# Editing a minibinder against a DUF4783 domain

The target was a DUF4783 domain-containing protein from Marinilabiliaceae. Its site lay across several β-strands, where aromatic and aliphatic side chains were bordered by polar, largely basic ones. No binding was measured, and every structure and outcome here is a computational prediction.

Target sequence: MIFLLTPWWLLSQGVRQAPLPPQVVEAVRKGDVTRLTPYLNDKIELVLPGESGIFSKEQAHFILKNFFADNKVSSFQVLHYGTRQSATFAIGEYKCINEHYRIYFLVKTGKENRPLIHQIRIEKQE

Starting minibinder, 66 residues: MELEVGKDNEYIVRVSFDEDDGKYWVSLYYKGDDPDENSFKIEGFDTEEEAEELALEIKEQFKAQQ

Here is the predicted structure of the unmutated complex.
Amino acid sequence: MIFLLTPWWLLSQGVRQAPLPPQVVEAVRKGDVTRLTPYLNDKIELVLPGESGIFSKEQAHFILKNFFADNKVSSFQVLHYGTRQSATFAIGEYKCINEHYRIYFLVKTGKENRPLIHQIRIEKQE
Amino acid sequence: MELEVGKDNEYIVRVSFDEDDGKYWVSLYYKGDDPDENSFKIEGFDTEEEAEELALEIKEQFKAQQ
Repeated sequence: MIFLLTPWWLLSQGVRQAPLPPQVVEAVRKGDVTRLTPYLNDKIELVLPGESGIFSKEQAHFILKNFFADNKVSSFQVLHYGTRQSATFAIGEYKCINEHYRIYFLVKTGKENRPLIHQIRIEKQE
Repeated sequence: MELEVGKDNEYIVRVSFDEDDGKYWVSLYYKGDDPDENSFKIEGFDTEEEAEELALEIKEQFKAQQ
């Protein structure tokens, strides 16, 4: 019974962001752009095979929808991540039946501790 | 500055100066790729020392995840 106390020093270290919000990882694992879209920043840099630029969230929604439709996911996992202050990068492995991709995410945390994706880069693994 | 990172040194953390914005950028790319074509920009700093500090920190973070 009894150890309900959280040490104050854990709270004073600040809450570090996980590699990616679990909801983003789940959305990618399911190829679910609708669940992913709320985490996109209003202006987001996308770099995909055949498509690169700075897009609105609405444009990025459709670009990513097409990517997920053209590349049905078999598995997705985060391999590496790094964080400093309010920004996190993550590198994941996105596997399809015939193709493997590396996906990079840049996530920044705003005033309300809301994580938003500012950049997604997708590279084909050879 | 370029630092090899990852279990088999498959990624490179790069510090480069961008003459257009006057900043030192930390970026990440897969070894063997052309960093001018295939690099992932993480953060830009006013000084080289700040950028190098982040690059070294990223190297330590990759090591800790092995």

In the starting model, the binder's fourth strand and the loop before it made backbone hydrogen bonds to target Q119 and R121. Binder Y11, L28, F40 and I42 covered the patch around target F89, I91 and Y104, while the binder's helix ran along target H80 to R84. Each candidate was made from the best design so far, called the parent sequence, and compared with it.

## 1. G6Q and F62T

For G6Q with F62T, the predicted call was greatly reduced binding. Helix residue F62 had rested against target H80, F89 and I91, whereas loop residue G6 only grazed H80. The variant could not be placed reliably. Threonine is probably too small and polar to replace that ring, although the pairing left the blame uncertain.

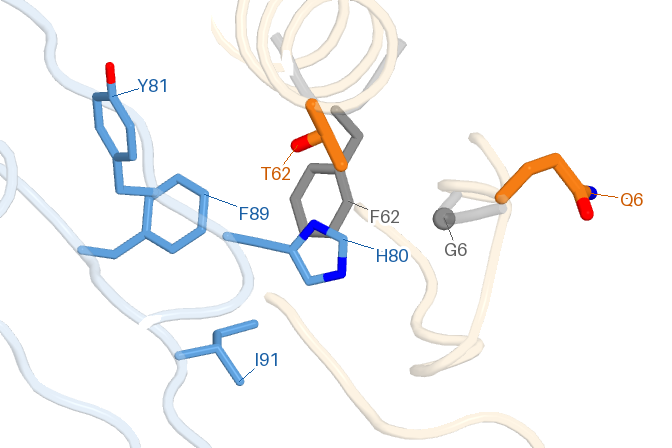
F62T and G6Q are shown with old side chains in gray, new ones in orange, and target H80, Y81, F89 and I91 in blue. These views use one predicted model apiece and draw its polar contacts as dashes; some don't hold up in repeat predictions, and the text doesn't count them.

## 2. K41H and Q61A

After K41H and Q61A, the binder showed a predicted loss in affinity relative to the parent sequence. Strand position 41 kept its backbone hydrogen bond to target Q119. On the helix, alanine gave up glutamine's hydrogen bond to the target T83 backbone and most of its contact with G82, which seemed the likelier cost.

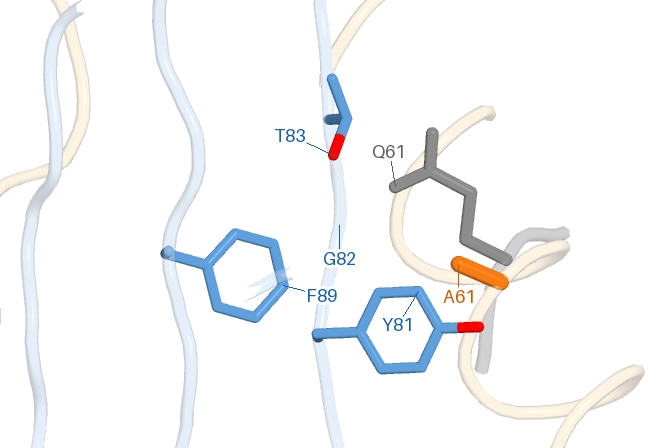
Q61A is shown beside target Y81, G82, T83 and F89.

## 3. Y11R and I58V

Y11R and I58V were evaluated together, and the result was modelled as a much looser binder. Y11, on the second strand, had lain against target H80, I91 and R102, and helix residue I58 against F89. No dependable complex emerged. Arginine may have been repelled by target R102, and the shorter valine may have covered F89 less well.

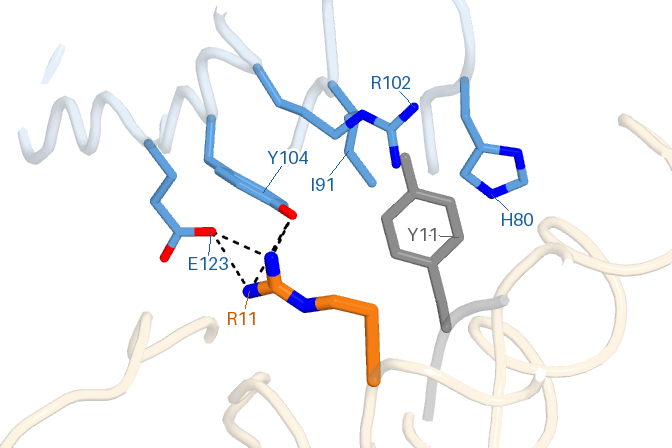
Y11R is shown among target H80, I91, R102, Y104 and E123.

## 4. Y11W and E37K

The story with Y11W and E37K was that the variant was predicted to bind better. Tryptophan kept tyrosine's contacts, reached target L79 and hydrogen-bonded to Y104, as its larger ring and indole NH would allow. Loop position 37 went from brushing target R121 to making a backbone hydrogen bond with it. Either edit could have helped, and both entered the parent sequence.

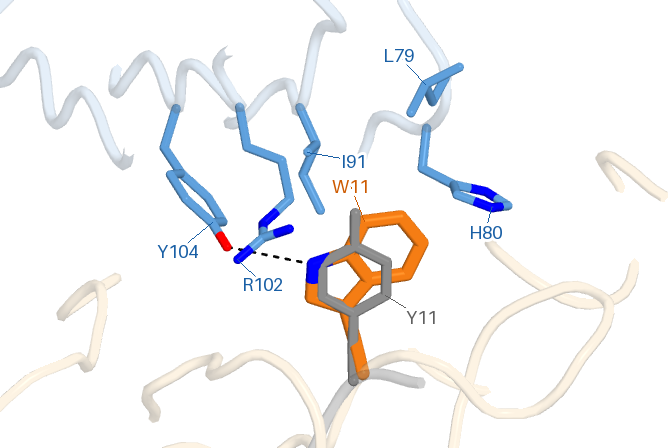
Y11W is shown with target L79, H80, I91, R102 and Y104.

## 5. Q61L and F62L

Q61L with F62L was expected to leave the binder far less able to bind. No trustworthy binding arrangement was found. Leucine's side chain cannot make Q61's hydrogen bond to the target T83 backbone, and it offers less surface than F62 did to target H80, F89 and I91, so neighbouring helix contacts may have weakened together.

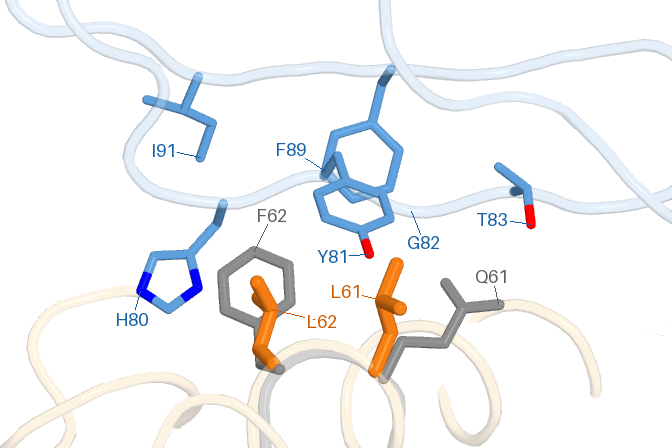
Q61L and F62L are overlaid on the earlier design's pose, near target H80, G82, T83, F89 and I91.

## 6. Y30M and F40Y

The prediction for Y30M with F40Y was sharply reduced binding. Y30, on the third strand, had leaned on target R102, and F40 had nestled among target F89, Y104, F105, L106, Q119 and R121. The variant's placement was uncertain. An added hydroxyl might fit poorly in that crowded spot, and methionine lacks a flat face to offer arginine.

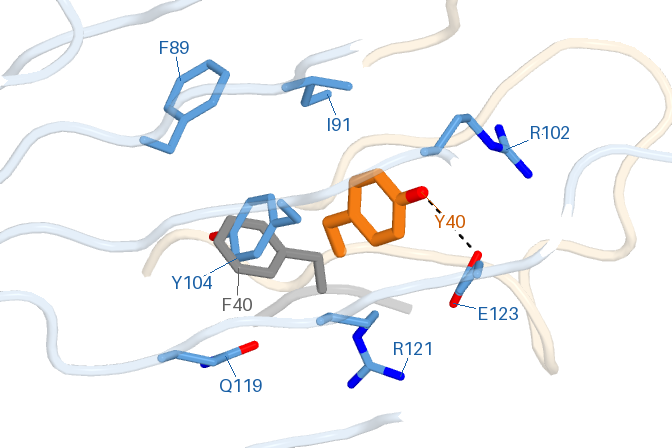
F40Y is shown with surrounding target residues, including F89, Y104, Q119 and R121.

## 7. Y30L and E50I

After Y30L and E50I, computed affinity fell far below that of the parent sequence. Leucine still met target R102, and helix position 50, previously without a steady partner, just brushed R84. Elsewhere, binder W11 lost target L79 and traded its Y104 hydrogen bond for packing, while binder F45 left R84. The damage may therefore have been indirect.

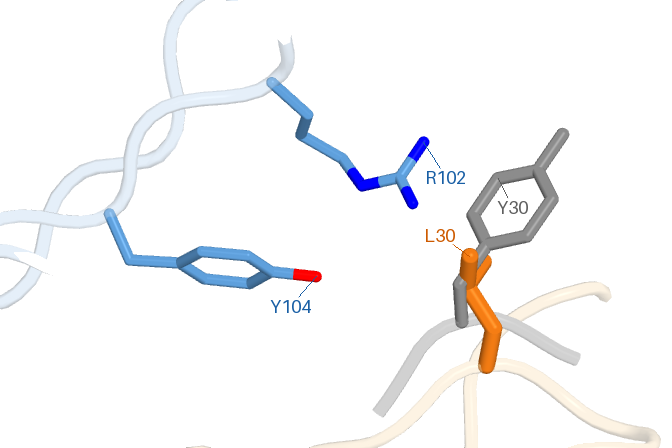
Y30L is shown beside target R102 and Y104.

## 8. D33N and N38D

With D33N and N38D under evaluation, the model gave a tighter binder than the parent sequence. Loop residue D33 had formed a salt bridge with target R102 but sat close to the like charge of E123. Asparagine gave up the bridge and hydrogen-bonded to E123, while binder position 38 lost its hydrogen bond to target R121. Relief of repulsion plausibly outweighed those losses, and both edits were carried forward.

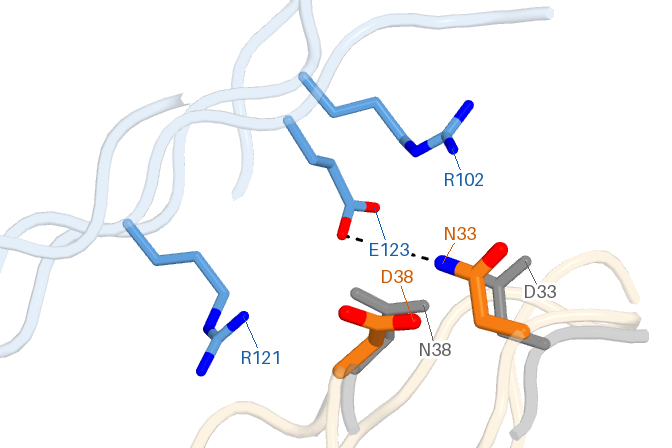
D33N and N38D are shown with target R102, R121 and E123.

## 9. F40W and F62L

As for F40W with F62L, the variant was predicted to bind much worse. Tryptophan kept most of F40's packing and hydrogen-bonded to target Q119, but leucine no longer reached target I91. Binder I42 also lost target F89, although binder K7 gained a backbone hydrogen bond to H80. The new polar contacts apparently could not make up for poorer hydrophobic coverage.

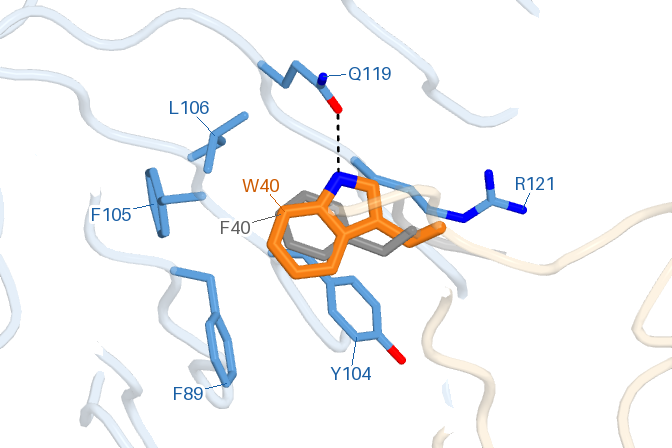
F40W is shown among target F89, Y104, F105, L106, Q119 and R121.

## 10. Y30Q and F62H

Y30Q with F62H was computed to leave the binder much less capable of binding. Polar residues replaced both the tyrosine against target R102 and the phenylalanine against H80, F89 and I91, and no reliable complex was obtained. Histidine retains a ring, but perhaps one too small and polar for that patch.

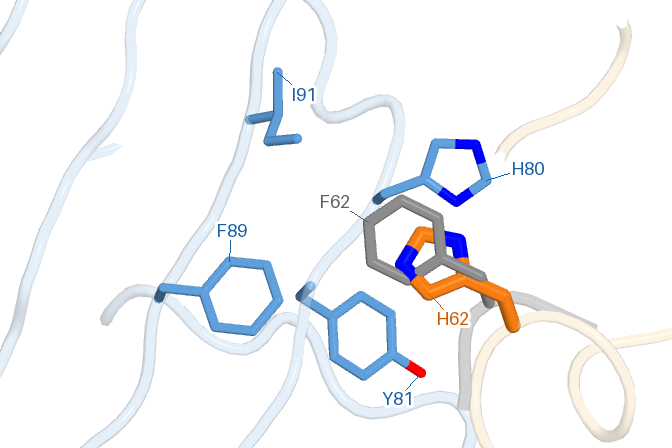
F62H is overlaid on the earlier design's pose, beside target H80, Y81, F89 and I91.

## 11. Y30F and Q65E

For Y30F with Q65E, the model called a large reduction in binding. Phenylalanine still lay against target R102, and glutamate, near the helix end, kept Q65's hydrogen bonds to target H80 and the Y81 backbone. Binder W11 lost target L79, and binder F45 lost R84. The contacts at the edited positions did not explain so large a drop.

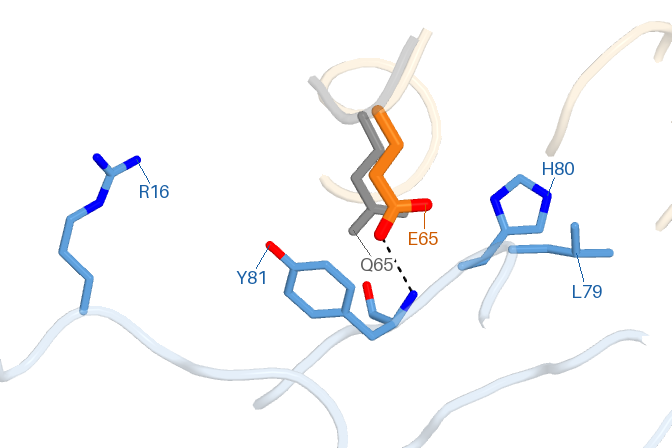
Q65E is shown with target R16, L79, H80 and Y81.

## 12. G6L and K41T

Following G6L and K41T, the binder lost predicted affinity relative to the parent sequence. Leucine made fuller contact with target H80, and threonine preserved the backbone hydrogen bond to Q119, but binder W11 lost target L79. Glycine may have permitted a loop shape that leucine disfavored, though the edits were not separated.

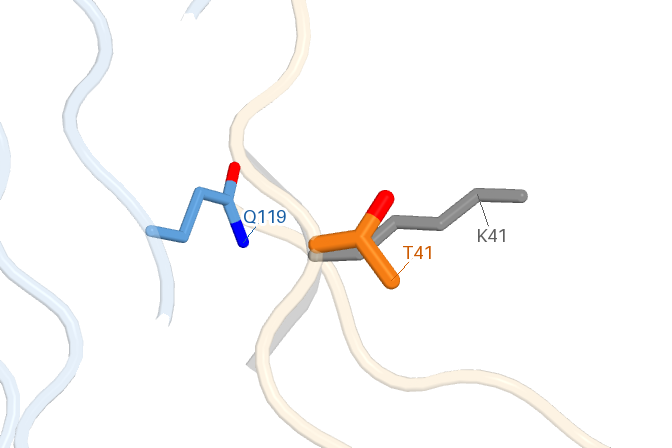
K41T is shown beside target Q119.

## 13. I42F and L54F

When I42F and L54F were evaluated, the prediction was a far looser binder. Strand position 42 still met target F89, and helix position 54 still met R84. Binder E57 gained a salt bridge to R84, while binder W11 lost target L79. The extra bulk may have shifted the binder's seating, but the contacts gave no clear cause.

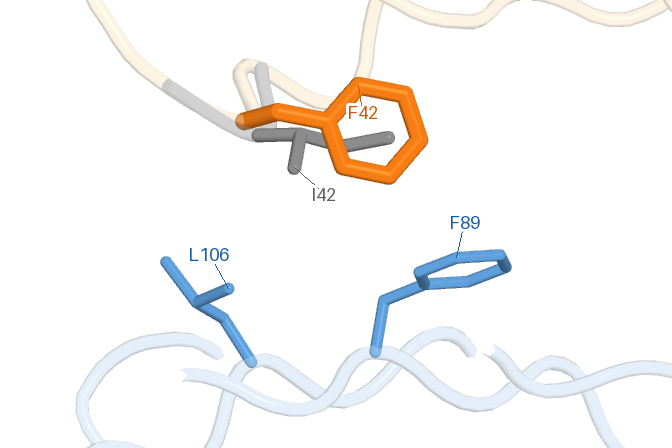
I42F is shown with target F89 and L106.

## 14. F62Y and Q65R

The upshot for F62Y with Q65R was much worse predicted binding, with no credible placement on the target. Tyrosine added a hydroxyl where F62 had met target H80, F89 and I91. Arginine brought length and charge where Q65 had hydrogen-bonded to target H80 and the Y81 backbone. Either could have unsettled this end of the helix.

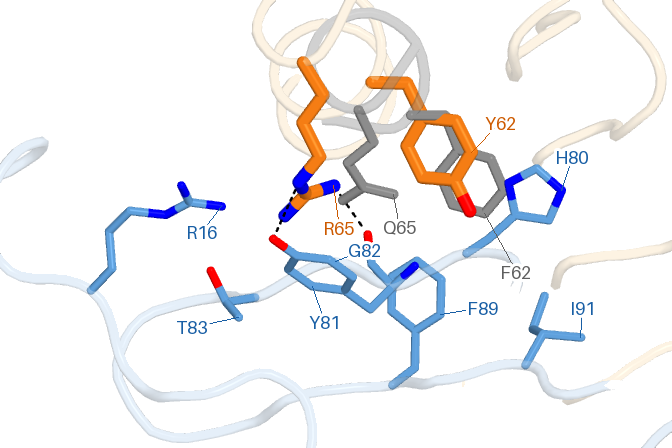
Q65R and F62Y are shown near target residues including H80, Y81, F89 and I91.

## 15. G6Q and Q61R

G6Q with Q61R was expected to leave the binder less able to bind. Position 6 still only grazed target H80, and arginine kept Q61's contacts with target G82 and the T83 backbone. However, binder W11 lost target L79 and binder L28 lost Y104, suggesting that the longer side chains were accommodated at the sheet's expense.

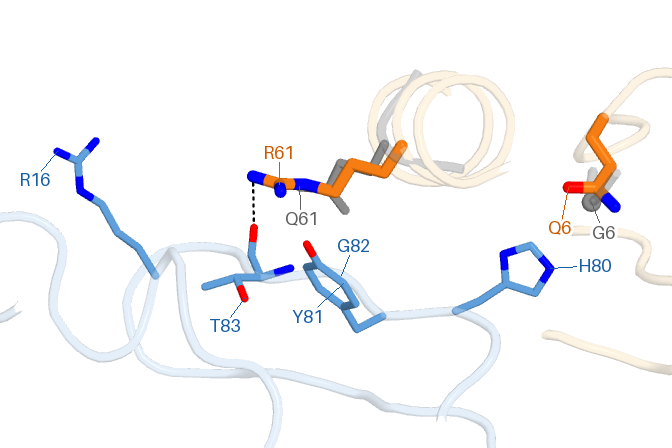
Q61R and G6Q are shown with target R16, H80, Y81, G82 and T83.

## 16. D38E and F45M

The predicted call on D38E with F45M was essentially unchanged binding. Loop position 38 stayed at the fringe of target R121 and E123, and methionine took over F45's contact with R84 from the fourth strand. New contacts from binder K7 to target H80 and binder F62 to target Y81 brought no evident benefit, so the parent sequence stood.

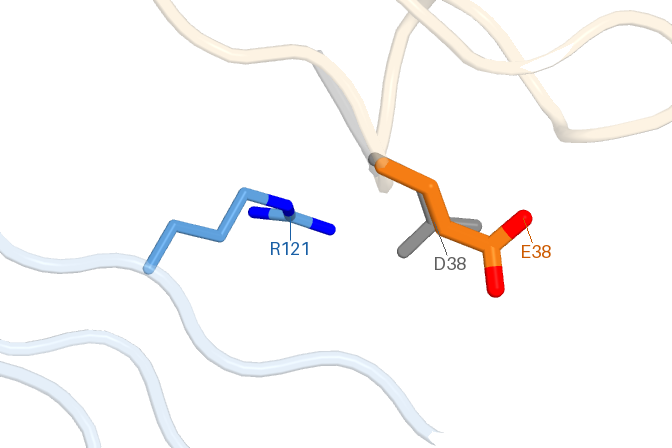
D38E is shown beside target R121.

## 17. F45Y and L54F

After F45Y and L54F, the binder showed a predicted gain in affinity. F54 stayed against target R84 while Y45 largely withdrew from it. Salt bridges formed from binder E43 to target K108 and binder E53 to R84, and binder K7 made a backbone hydrogen bond to H80. Both edits were kept. Since L54F was tolerated here, I42F became the stronger suspect in candidate 13.

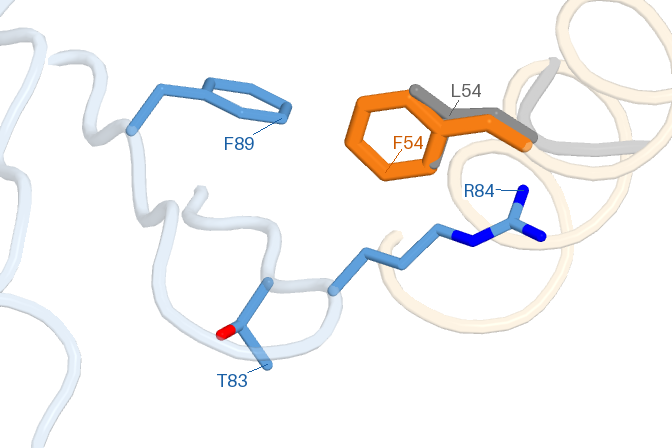
L54F is shown with target T83, R84 and F89.

## 18. G6Y and Q66T

Evaluating G6Y with Q66T gave a much looser binder in the model. Tyrosine found no steady partner where glycine had grazed target H80, and the binder's terminal residue remained only just in touch with H80. Binder K7 lost its hydrogen bond, and W11 lost both target L79 and its hydrogen bond to Y104, although binder L28 gained F89. A distorted loop around position 6 was a plausible cause.

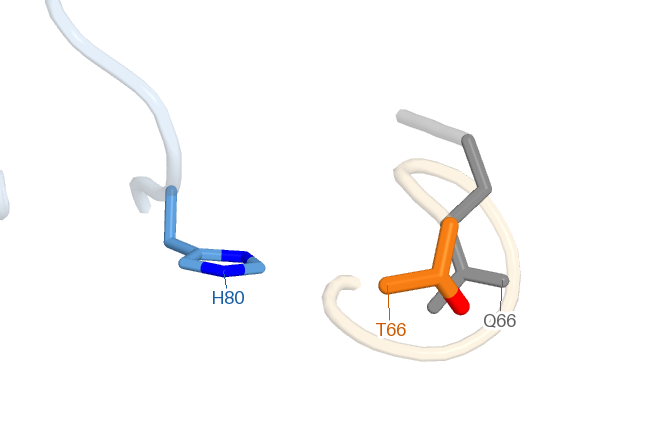
Q66T is shown beside target H80.

## 19. I42F and E57F

I42F with E57F was predicted to leave the binder far less able to bind. Position 42 stayed on target F89, while helix position 57 exchanged a salt bridge with R84 for packing along target G82, T83 and R84. Binder Q61 gained target F89, but K7 lost its hydrogen bond to H80, and W11 lost target L79 and I91. Added bulk may have tilted the binder, compounding the loss of the charge pair.

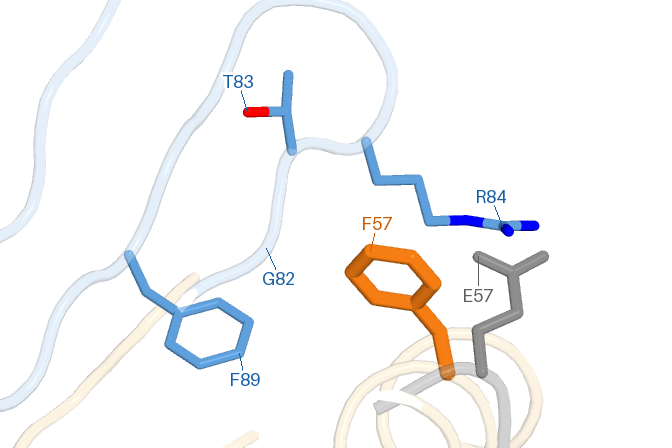
E57F is shown with target G82, T83, R84 and F89.

## The best design

Candidate 17 was the best overall, carrying Y11W, D33N, E37K, N38D, F45Y and L54F. It was predicted to bind far better than the starting design, with a confidently modelled interface.

Final sequence: MELEVGKDNEWIVRVSFDEDDGKYWVSLYYKGNDPDKDSFKIEGYDTEEEAEEFALEIKEQFKAQQ

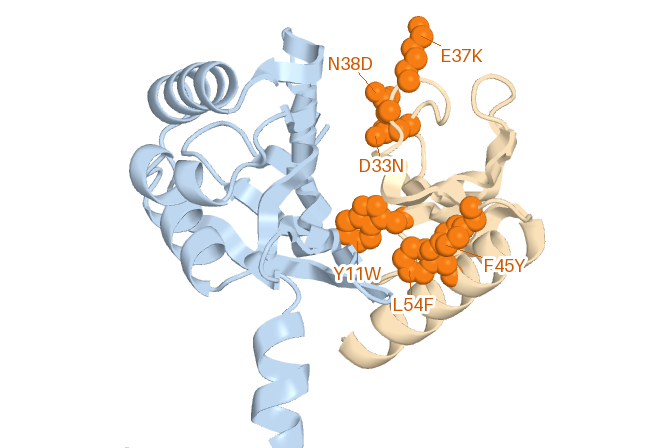
The whole final complex is shown with the target in pale blue, the binder in pale orange, and side chains that differ from the start as orange spheres.

## What this target wants from a binder

The predictions favored closely fitted hydrophobic coverage of target F89, I91 and Y104, supplied by binder W11, F40 and F62 with support from L28, I42 and I58. Because edits came in pairs, preferences at single positions remained inferences. Tryptophan suited position 11, and its reach to target L79 often vanished in weaker candidates. Phenylalanine was preferred at 40 and 62, and tyrosine at 30 against target R102; every replacement tried at those positions accompanied a large predicted loss.

Around that core, the predictions favored matched polar partners: neutral N33 beside target E123, acidic E43 facing K108, acidic E53 and E57 facing R84, and Q61 and Q65 bonding to the target backbone. Binder S39 and K41 held target R121 and Q119 through backbone hydrogen bonds, and the binder's Y45 and F54 were favored together near R84.

The models argued against replacing binder G6 or K41, enlarging I42 to phenylalanine, putting arginine at 11, or exchanging the glutamines at 61 and 65. An added local contact generally did not improve predicted binding when established packing was lost elsewhere.